Mutations in a minibinder modelled against a bacterial HEPN domain-containing protein

The starting design was a 68-residue minibinder that rested one strand and three helices against a bacterial HEPN domain-containing protein. Every structure and effect reported here came from computational prediction rather than measurement.

Target sequence: MDENKAFAPFDLSKTQKFNKVTQRQEMSENFYKLAAIYYDVALHTLVNMNWMPVTLSNAAFSCELFLKALLYGFGIDFEKTHGLKDLFEKLPQNEQAYIAENIAIENRDKEFFLCLNEQNNAFMEYRYMCEAKAITGNPIFLLKFAHILKFVYQSLVKENSKSDKSEESSDTADQGGR

Starting binder sequence: MKIIIDFEKGLILNKEEAKEILEFLKGLPDEFKELVKSKHHKKLKKDVKKFLRDYLGMDDDEIEEFLA

In silico complex, binder last:
Amino acid sequence: MDENKAFAPFDLSKTQKFNKVTQRQEMSENFYKLAAIYYDVALHTLVNMNWMPVTLSNAAFSCELFLKALLYGFGIDFEKTHGLKDLFEKLPQNEQAYIAENIAIENRDKEFFLCLNEQNNAFMEYRYMCEAKAITGNPIFLLKFAHILKFVYQSLVKENSKSDKSEESSDTADQGGR
Amino acid sequence: MKIIIDFEKGLILNKEEAKEILEFLKGLPDEFKELVKSKHHKKLKKDVKKFLRDYLGMDDDEIEEFLA
């Protein structure tokens, strides 16, 4: 049961099959689990302003890991990159459209792609911020992005589980012998 | 929002930006709010109170109402 009522229903009827490649399913799940930890830590540190550099770094990394979890789950190849926009643009169009429309940036919905472009190198910038005298950051955009990415992943896993029960046995079973 | 982190001046966060953080926190699931109220998460509760006081100017009554 997803507890996040802030997001509109996700139309899964148009989505590609998720977690269809067993090897990539394991990577997808590992990346999701770690991304969720980084997201939770960033939430806990957000209100301590002395920790904002760590909050920004952890939030940016959470977004990257969630994006990679989704790409592994869809079986989509990607080059090694930390670029949030670069990874987002590899998602299927249905997921891209849903995220852009529903990230809950109210009068700033038209700014999603600008914010995403601005944060494309966020992890590297915040991880190495000591090399600059000052940096700027947008922790709320990063956390909202991580949040909707988490919701999209959860929705895809839930729908995939329903589908798999009707025909295929278990993801741990041998493909050929079932 | 664009907060500024300056190694000499520290974090530069105005009240409008602090309100944006507050509105984000209000939109989080009830589990987070219950976590903040838990006696097992005293540090988080203290940090939330300090944020509300220092960046939003809330008094003790307003803070108690937010955490109720």

The binder's N-terminal strand and the following loop ran alongside the target's 133–137 segment, with I3, I5 and F7 making backbone hydrogen bonds to target G137, I135 and K133. On the first helix, I21 and F24 covered a hydrophobic patch around target L46 and I140. The second and third helices met the target's 43–51 stretch. Below, residues belong to the binder unless assigned to the target, and the parent is the best design at the start of each round.

In round 1, the I5->F + K43->V variant ranked below the parent for predicted binding. I5 had nestled among target M52, P53 and M129, whereas F5 kept the backbone bond but packed against only target P53. K43 had lain on target W51, and V43 found no lasting partner. A poorly fitting ring or the shorter reach of valine could each have been responsible. The parent was kept.

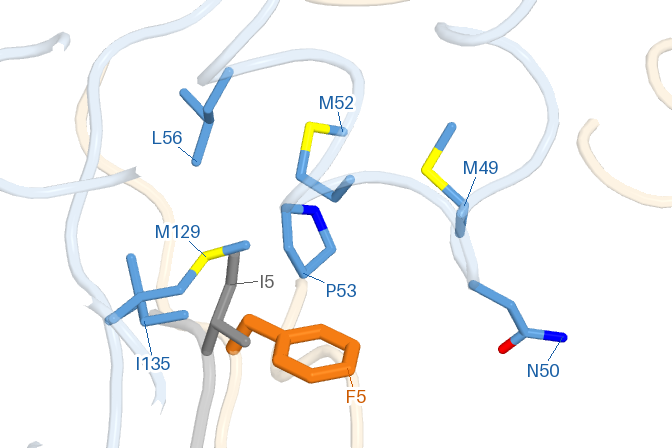
I5->F near target M52, P53, M129 and I135, with the old side chain gray, the new one orange and target residues blue. Dashes in these pictures mark polar contacts in a single prediction; only those that persist from model to model count as bonds in the text.

In round 2, bearing L11->V, the binder was predicted to bind more strongly. Loop residue L11 had touched target M49 and M52, while V11 touched only target M49. L13 joined it there, and M1 gained a backbone hydrogen bond to target D109, although several contacts disappeared, including the salt bridge from K2 to target E118. The smaller side chain may have let the loop settle differently, but the contacts gave no clear explanation. This variant became the parent.

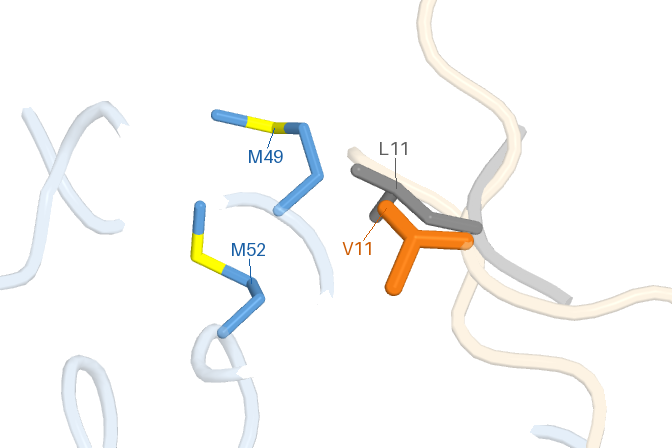
L11->V beside target M49 and M52.

In round 3, E20->Q likely left the binder neither tighter nor looser, according to the model. On the first helix, E20 had lain against target E106 and formed a salt bridge with target R108. Q20 held neither contact. The bridge therefore seemed to be worth little overall, perhaps because it also placed an acid beside another acid. The mutation was not retained.

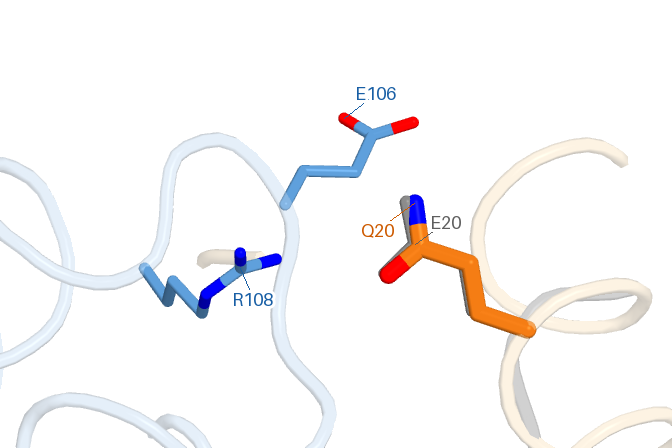
E20->Q beside target E106 and R108.

In round 4, L44->E + V48->T ranked far below the parent for predicted binding. On the third helix, L44 had packed against target H44, and V48 had only grazed target V47. The variant could not be placed on the target with confidence, so its contacts could not be read. Both mutations made a hydrophobic face more polar, but this round could not separate them. The parent stood.

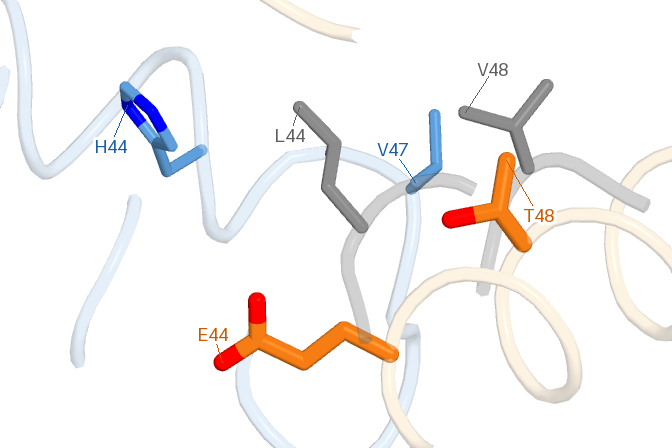
L44->E + V48->T near target H44 and V47, with the variant overlaid on the parent's pose.

In round 5, with F7->Y + F51->S, the binder was expected to bind much less strongly. Y7 reproduced the contacts of F7, packing on target M129 and C130 and keeping the backbone bond. F51 had covered target V47 and M49, which S51 no longer reached, and K43 and L44 also lost their partners. This suggested that removing the ring at position 51 had loosened the third helix, although a cost from tyrosine was not excluded. Both were discarded.

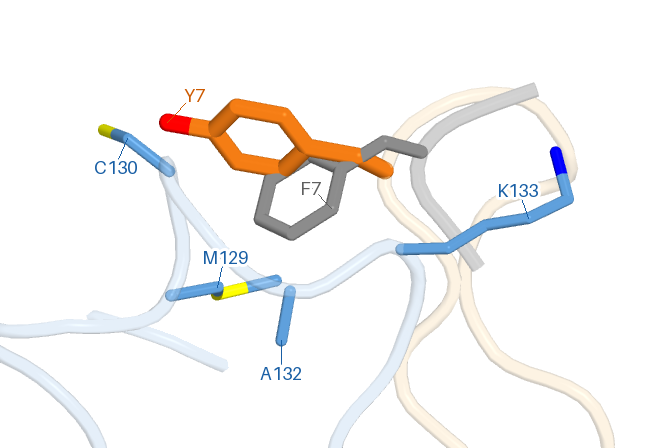
F7->Y among target M129, C130, A132 and K133.

In round 6, E17->R + V48->A made for a far looser binder in the prediction. E17 had been at the fringe of target R108, and V48 at the fringe of target V47. No reliable pose emerged. Arginine may have been repelled by the target's arginine, and alanine may have left a gap in hydrophobic packing. The parent was unchanged.

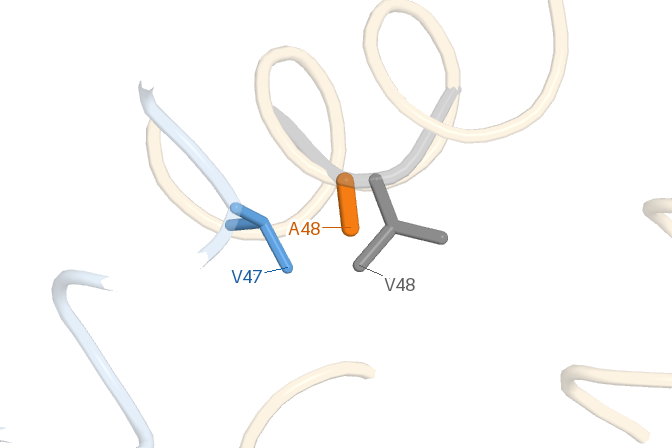
V48->A beside target V47.

In round 7, the V36->F + L44->E variant outranked the parent for predicted binding. V36, on the second helix, had made no regular contact, but the larger F36 reached target V47. E44 stayed against target H44, as leucine had. V48 now packed on target V47 as well, L35 on target L43, and L28 on target H147. Fuller burial of target V47 was a plausible source of the gain, though neither mutation was tested alone. Glutamate was evidently tolerated at position 44 here, which cast suspicion on T48 in round 4. Both mutations were carried forward.

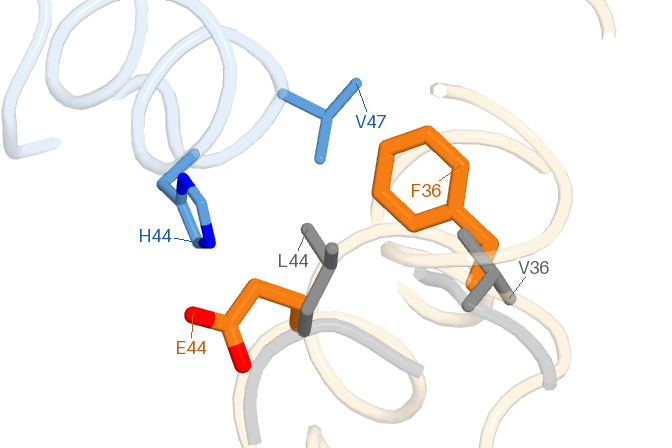
V36->F + L44->E beside target V47 and H44.

In round 8, carrying I3->V + L25->Y, the binder was predicted to bind far more weakly. V3 kept the contacts of I3 with target M52 and P139 and the backbone bond to target G137, but no longer packed on that glycine. On the first helix, L25 had rested on target L46, whereas Y25 met target V47 instead. M1 lost its bond to target N138, and L28 left target H147. A thinner strand side chain or a crowding tyrosine might have shifted the fit. Neither was kept.

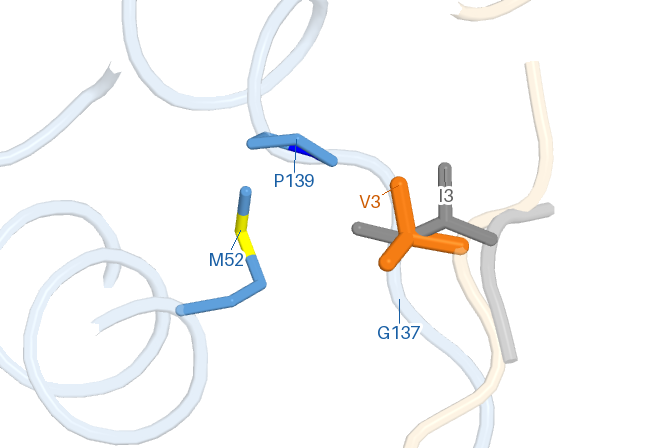
I3->V among target M52, G137 and P139.

In round 9, E16->K + E31->F likely yielded a binder about as tight as the parent, as modelled. K16 gave up the faint contact of E16 with target R108. On the second helix, E31 had merely brushed target L43, while F31 packed on target L43 and H44. The added packing brought no net benefit, either because it mattered little or because other changes offset it. The parent was retained.

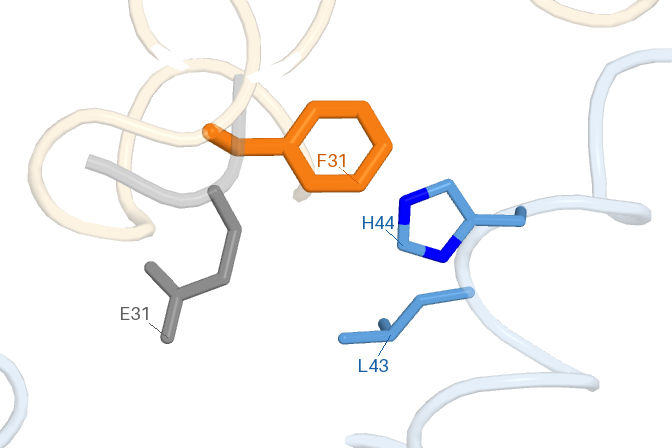
E31->F beside target L43 and H44.

In round 10, the computed ranking for binding placed E17->F + L28->Y far beneath the parent. E17 had scarcely met target R108, but F17 packed on target M49, M52 and P139. In the loop after the first helix, Y28 kept the contact of L28 with target H147 but exchanged target L43 for K144. Meanwhile, M1 lost its contacts with target D109, P139 and I140. The rings may have disturbed existing packing as they made their own, and the pair was rejected.

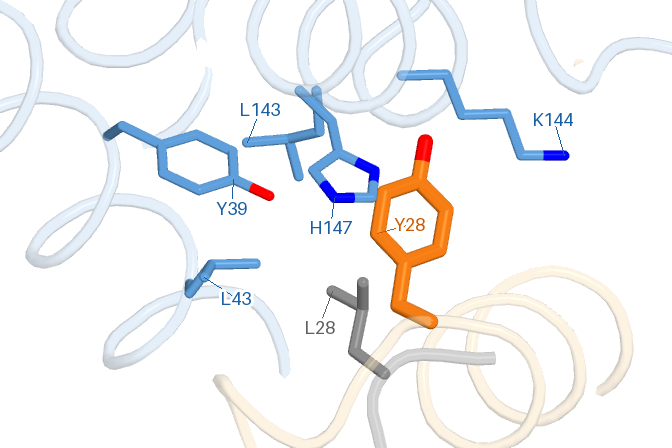
L28->Y among target Y39, L43, L143, K144 and H147.

In round 11, with E20->R + K43->R, predicted binding was much weaker. E20 had paired with target R108 while sitting close to the like charge of target E106, and K43 had lain on target W51. The model found no convincing placement for the variant. An arginine at position 20 could have been repelled by target R108, but the change at position 43 might also have contributed. The parent stayed.

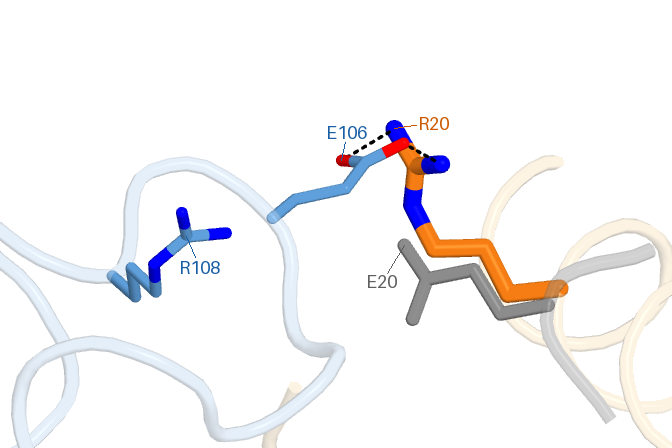
E20->R near target E106 and R108.

In round 12, I4->L + E20->Y likely produced a tighter binder, according to the prediction. Position 4 only skimmed the target's strand with either side chain. Y20 gave up the salt bridge but removed the like-charge pairing with target E106. It packed on target E106, R108 and I140 and hydrogen-bonded to target D109 and K144. An uncharged ring with a hydroxyl appeared well suited to this mixture of charges and hydrophobic surface, making it the likelier contributor, though it was not isolated. The double mutant became the parent.

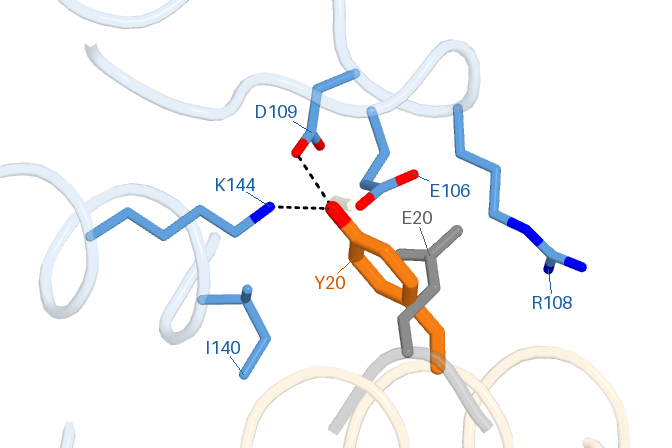
E20->Y among target E106, R108, D109, I140 and K144.

In round 13, the I3->L + H41->N variant ranked far lower than the parent for predicted binding. I3 had packed on target M52 and P139, while H41, in a loop, had hardly touched target H44. The variant's pose was too uncertain to interpret. Leucine lacks the beta branching that favors strands and may have fitted poorly, but the loss of H41 could also have mattered. Neither mutation was adopted.

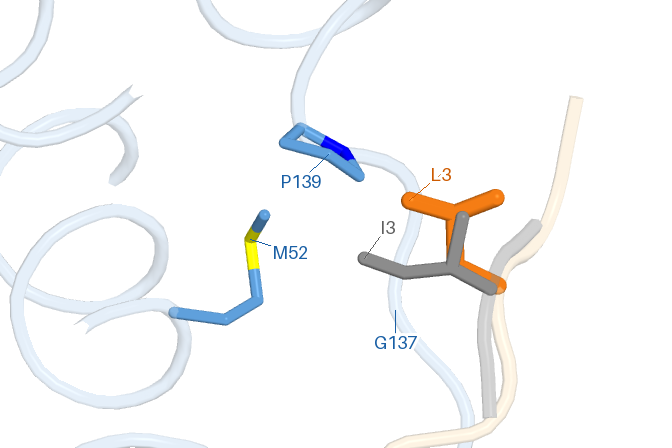
I3->L near target M52, G137 and P139.

In round 14, bearing V48->T alone, the binder was predicted to bind far less strongly. V48 had packed on target V47, and the variant had no dependable pose. Threonine is nearly the shape of valine, with a hydroxyl in place of one methyl, so the site probably required a nonpolar side chain. Together with the alanine variant, this suggested that both bulk and hydrophobicity mattered, possibly for the binder's own helix packing too. V48 was kept.

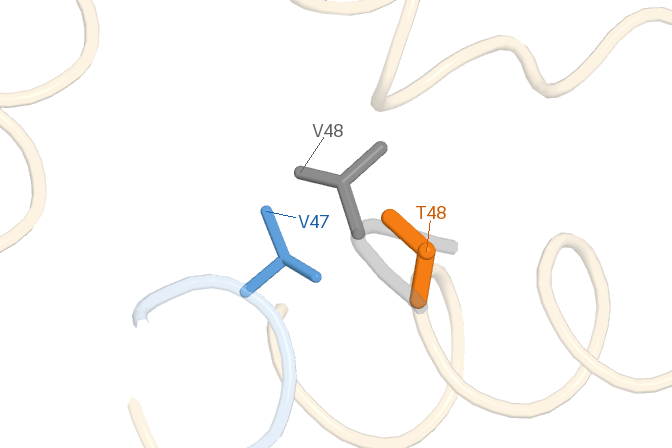
V48->T beside target V47.

In round 15, F7->R + F32->I gave what was expected to be a much looser binder. F7 had packed on target C130 and K133. R7 kept its contacts with target K133 but traded packing on target C130 for hydrogen bonds to the backbone of target C130 and A132. Position 32 had no consistent target contact before or after, yet I21 and L25 both left target L46. The lost ring at position 7 or altered packing within the binder could have accounted for the drop. The parent remained.

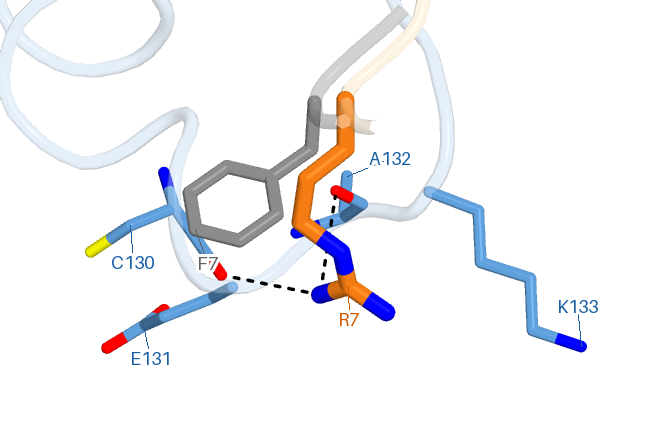
F7->R beside target C130, E131, A132 and K133.

In round 16, I5->V + H40->K fell below the parent in the predicted ranking for binding. V5 kept the backbone bond and target M52 but touched target P53 in place of M129. Loop position 40 stayed clear of the target in both designs, and F36 lost target V47. Both phenylalanine and valine at position 5 had now given up target M129, hinting that isoleucine fitted best, although each came with a second mutation. The variant was set aside.

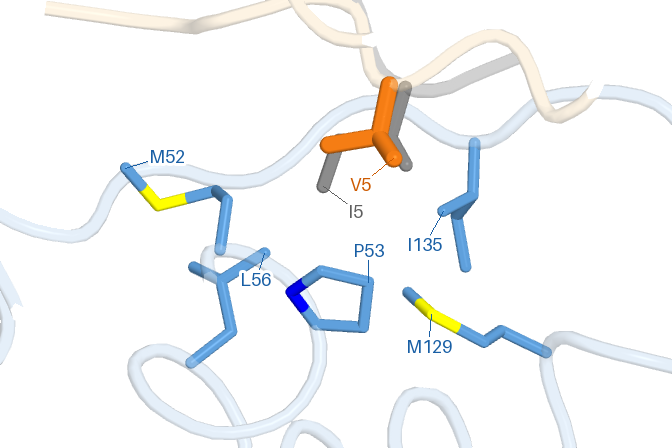
I5->V among target M52, P53, L56, M129 and I135.

In round 17, with F7->R + K39->N, modelled binding was far weaker. R7 stayed on target K133 and bonded to the backbone of target A132, but again lacked the packing of F7 on target C130. Neither K39 nor N39 engaged the target from its loop, though D47 lost its hydrogen bond and packing with target N48. A second large drop with a different partner implicated R7, suggesting that polar bonds could not replace the ring. The parent was kept.

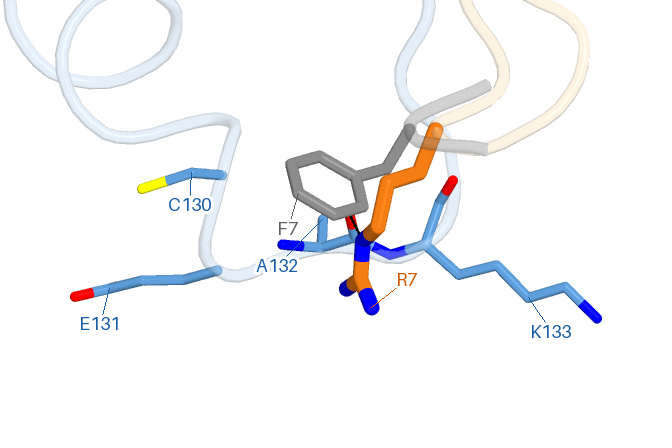
F7->R near target C130, E131, A132 and K133.

In round 18, L4->I + V48->T was predicted to make the binder far looser. L4 had only brushed target A134, I135 and T136, while V48 had packed on target V47. The variant could not be positioned with any certainty. Isoleucine merely restored the starting residue, and T48 had had the same effect alone, so threonine was the probable cause. Neither was carried forward.

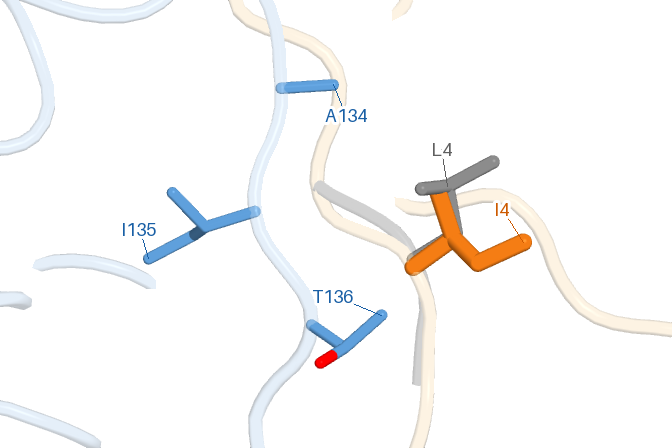
L4->I beside target A134, I135 and T136.

The best design overall was that of round 12, carrying I4->L + L11->V + E20->Y + V36->F + L44->E. It ranked far above the starting design for predicted binding, and its interface was modelled with confidence.

Final binder sequence: MKILIDFEKGVILNKEEAKYILEFLKGLPDEFKELFKSKHHKKEKKDVKKFLRDYLGMDDDEIEEFLA

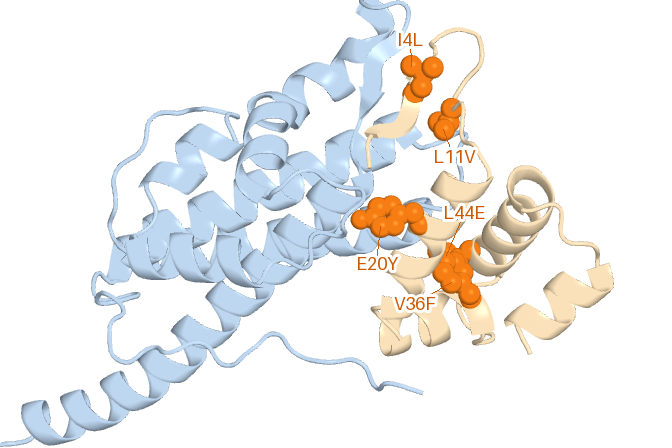
The final complex, with the target pale blue, the binder pale orange and the side chains that differ from the start as orange spheres.

Taken together, the predictions favored a strand and loop paired through the backbone with target G137, I135 and K133. Isoleucines at positions 3 and 5 packed around target M52, phenylalanine at position 7 covered target C130, and valine was preferred to leucine at position 11. On the first helix, hydrophobic I21, F24 and L25 covered the patch around target L46, with tyrosine at position 20 spanning its charged rim. Around target V47 and M49, the favored arrangement was nonpolar V48 flanked by F36 and F51, while position 44 accepted glutamate beside target H44.

The clearest thing to avoid was threonine at position 48. From paired mutations only, the predictions also disfavored alanine there, serine at position 51, arginine at positions 7 and 20, reshaping the two strand isoleucines, and added aromatic bulk at positions 17, 25 and 28. New contacts alone did not ensure better predicted binding, which appeared to depend on keeping the existing hydrophobic fit and strand pairing intact.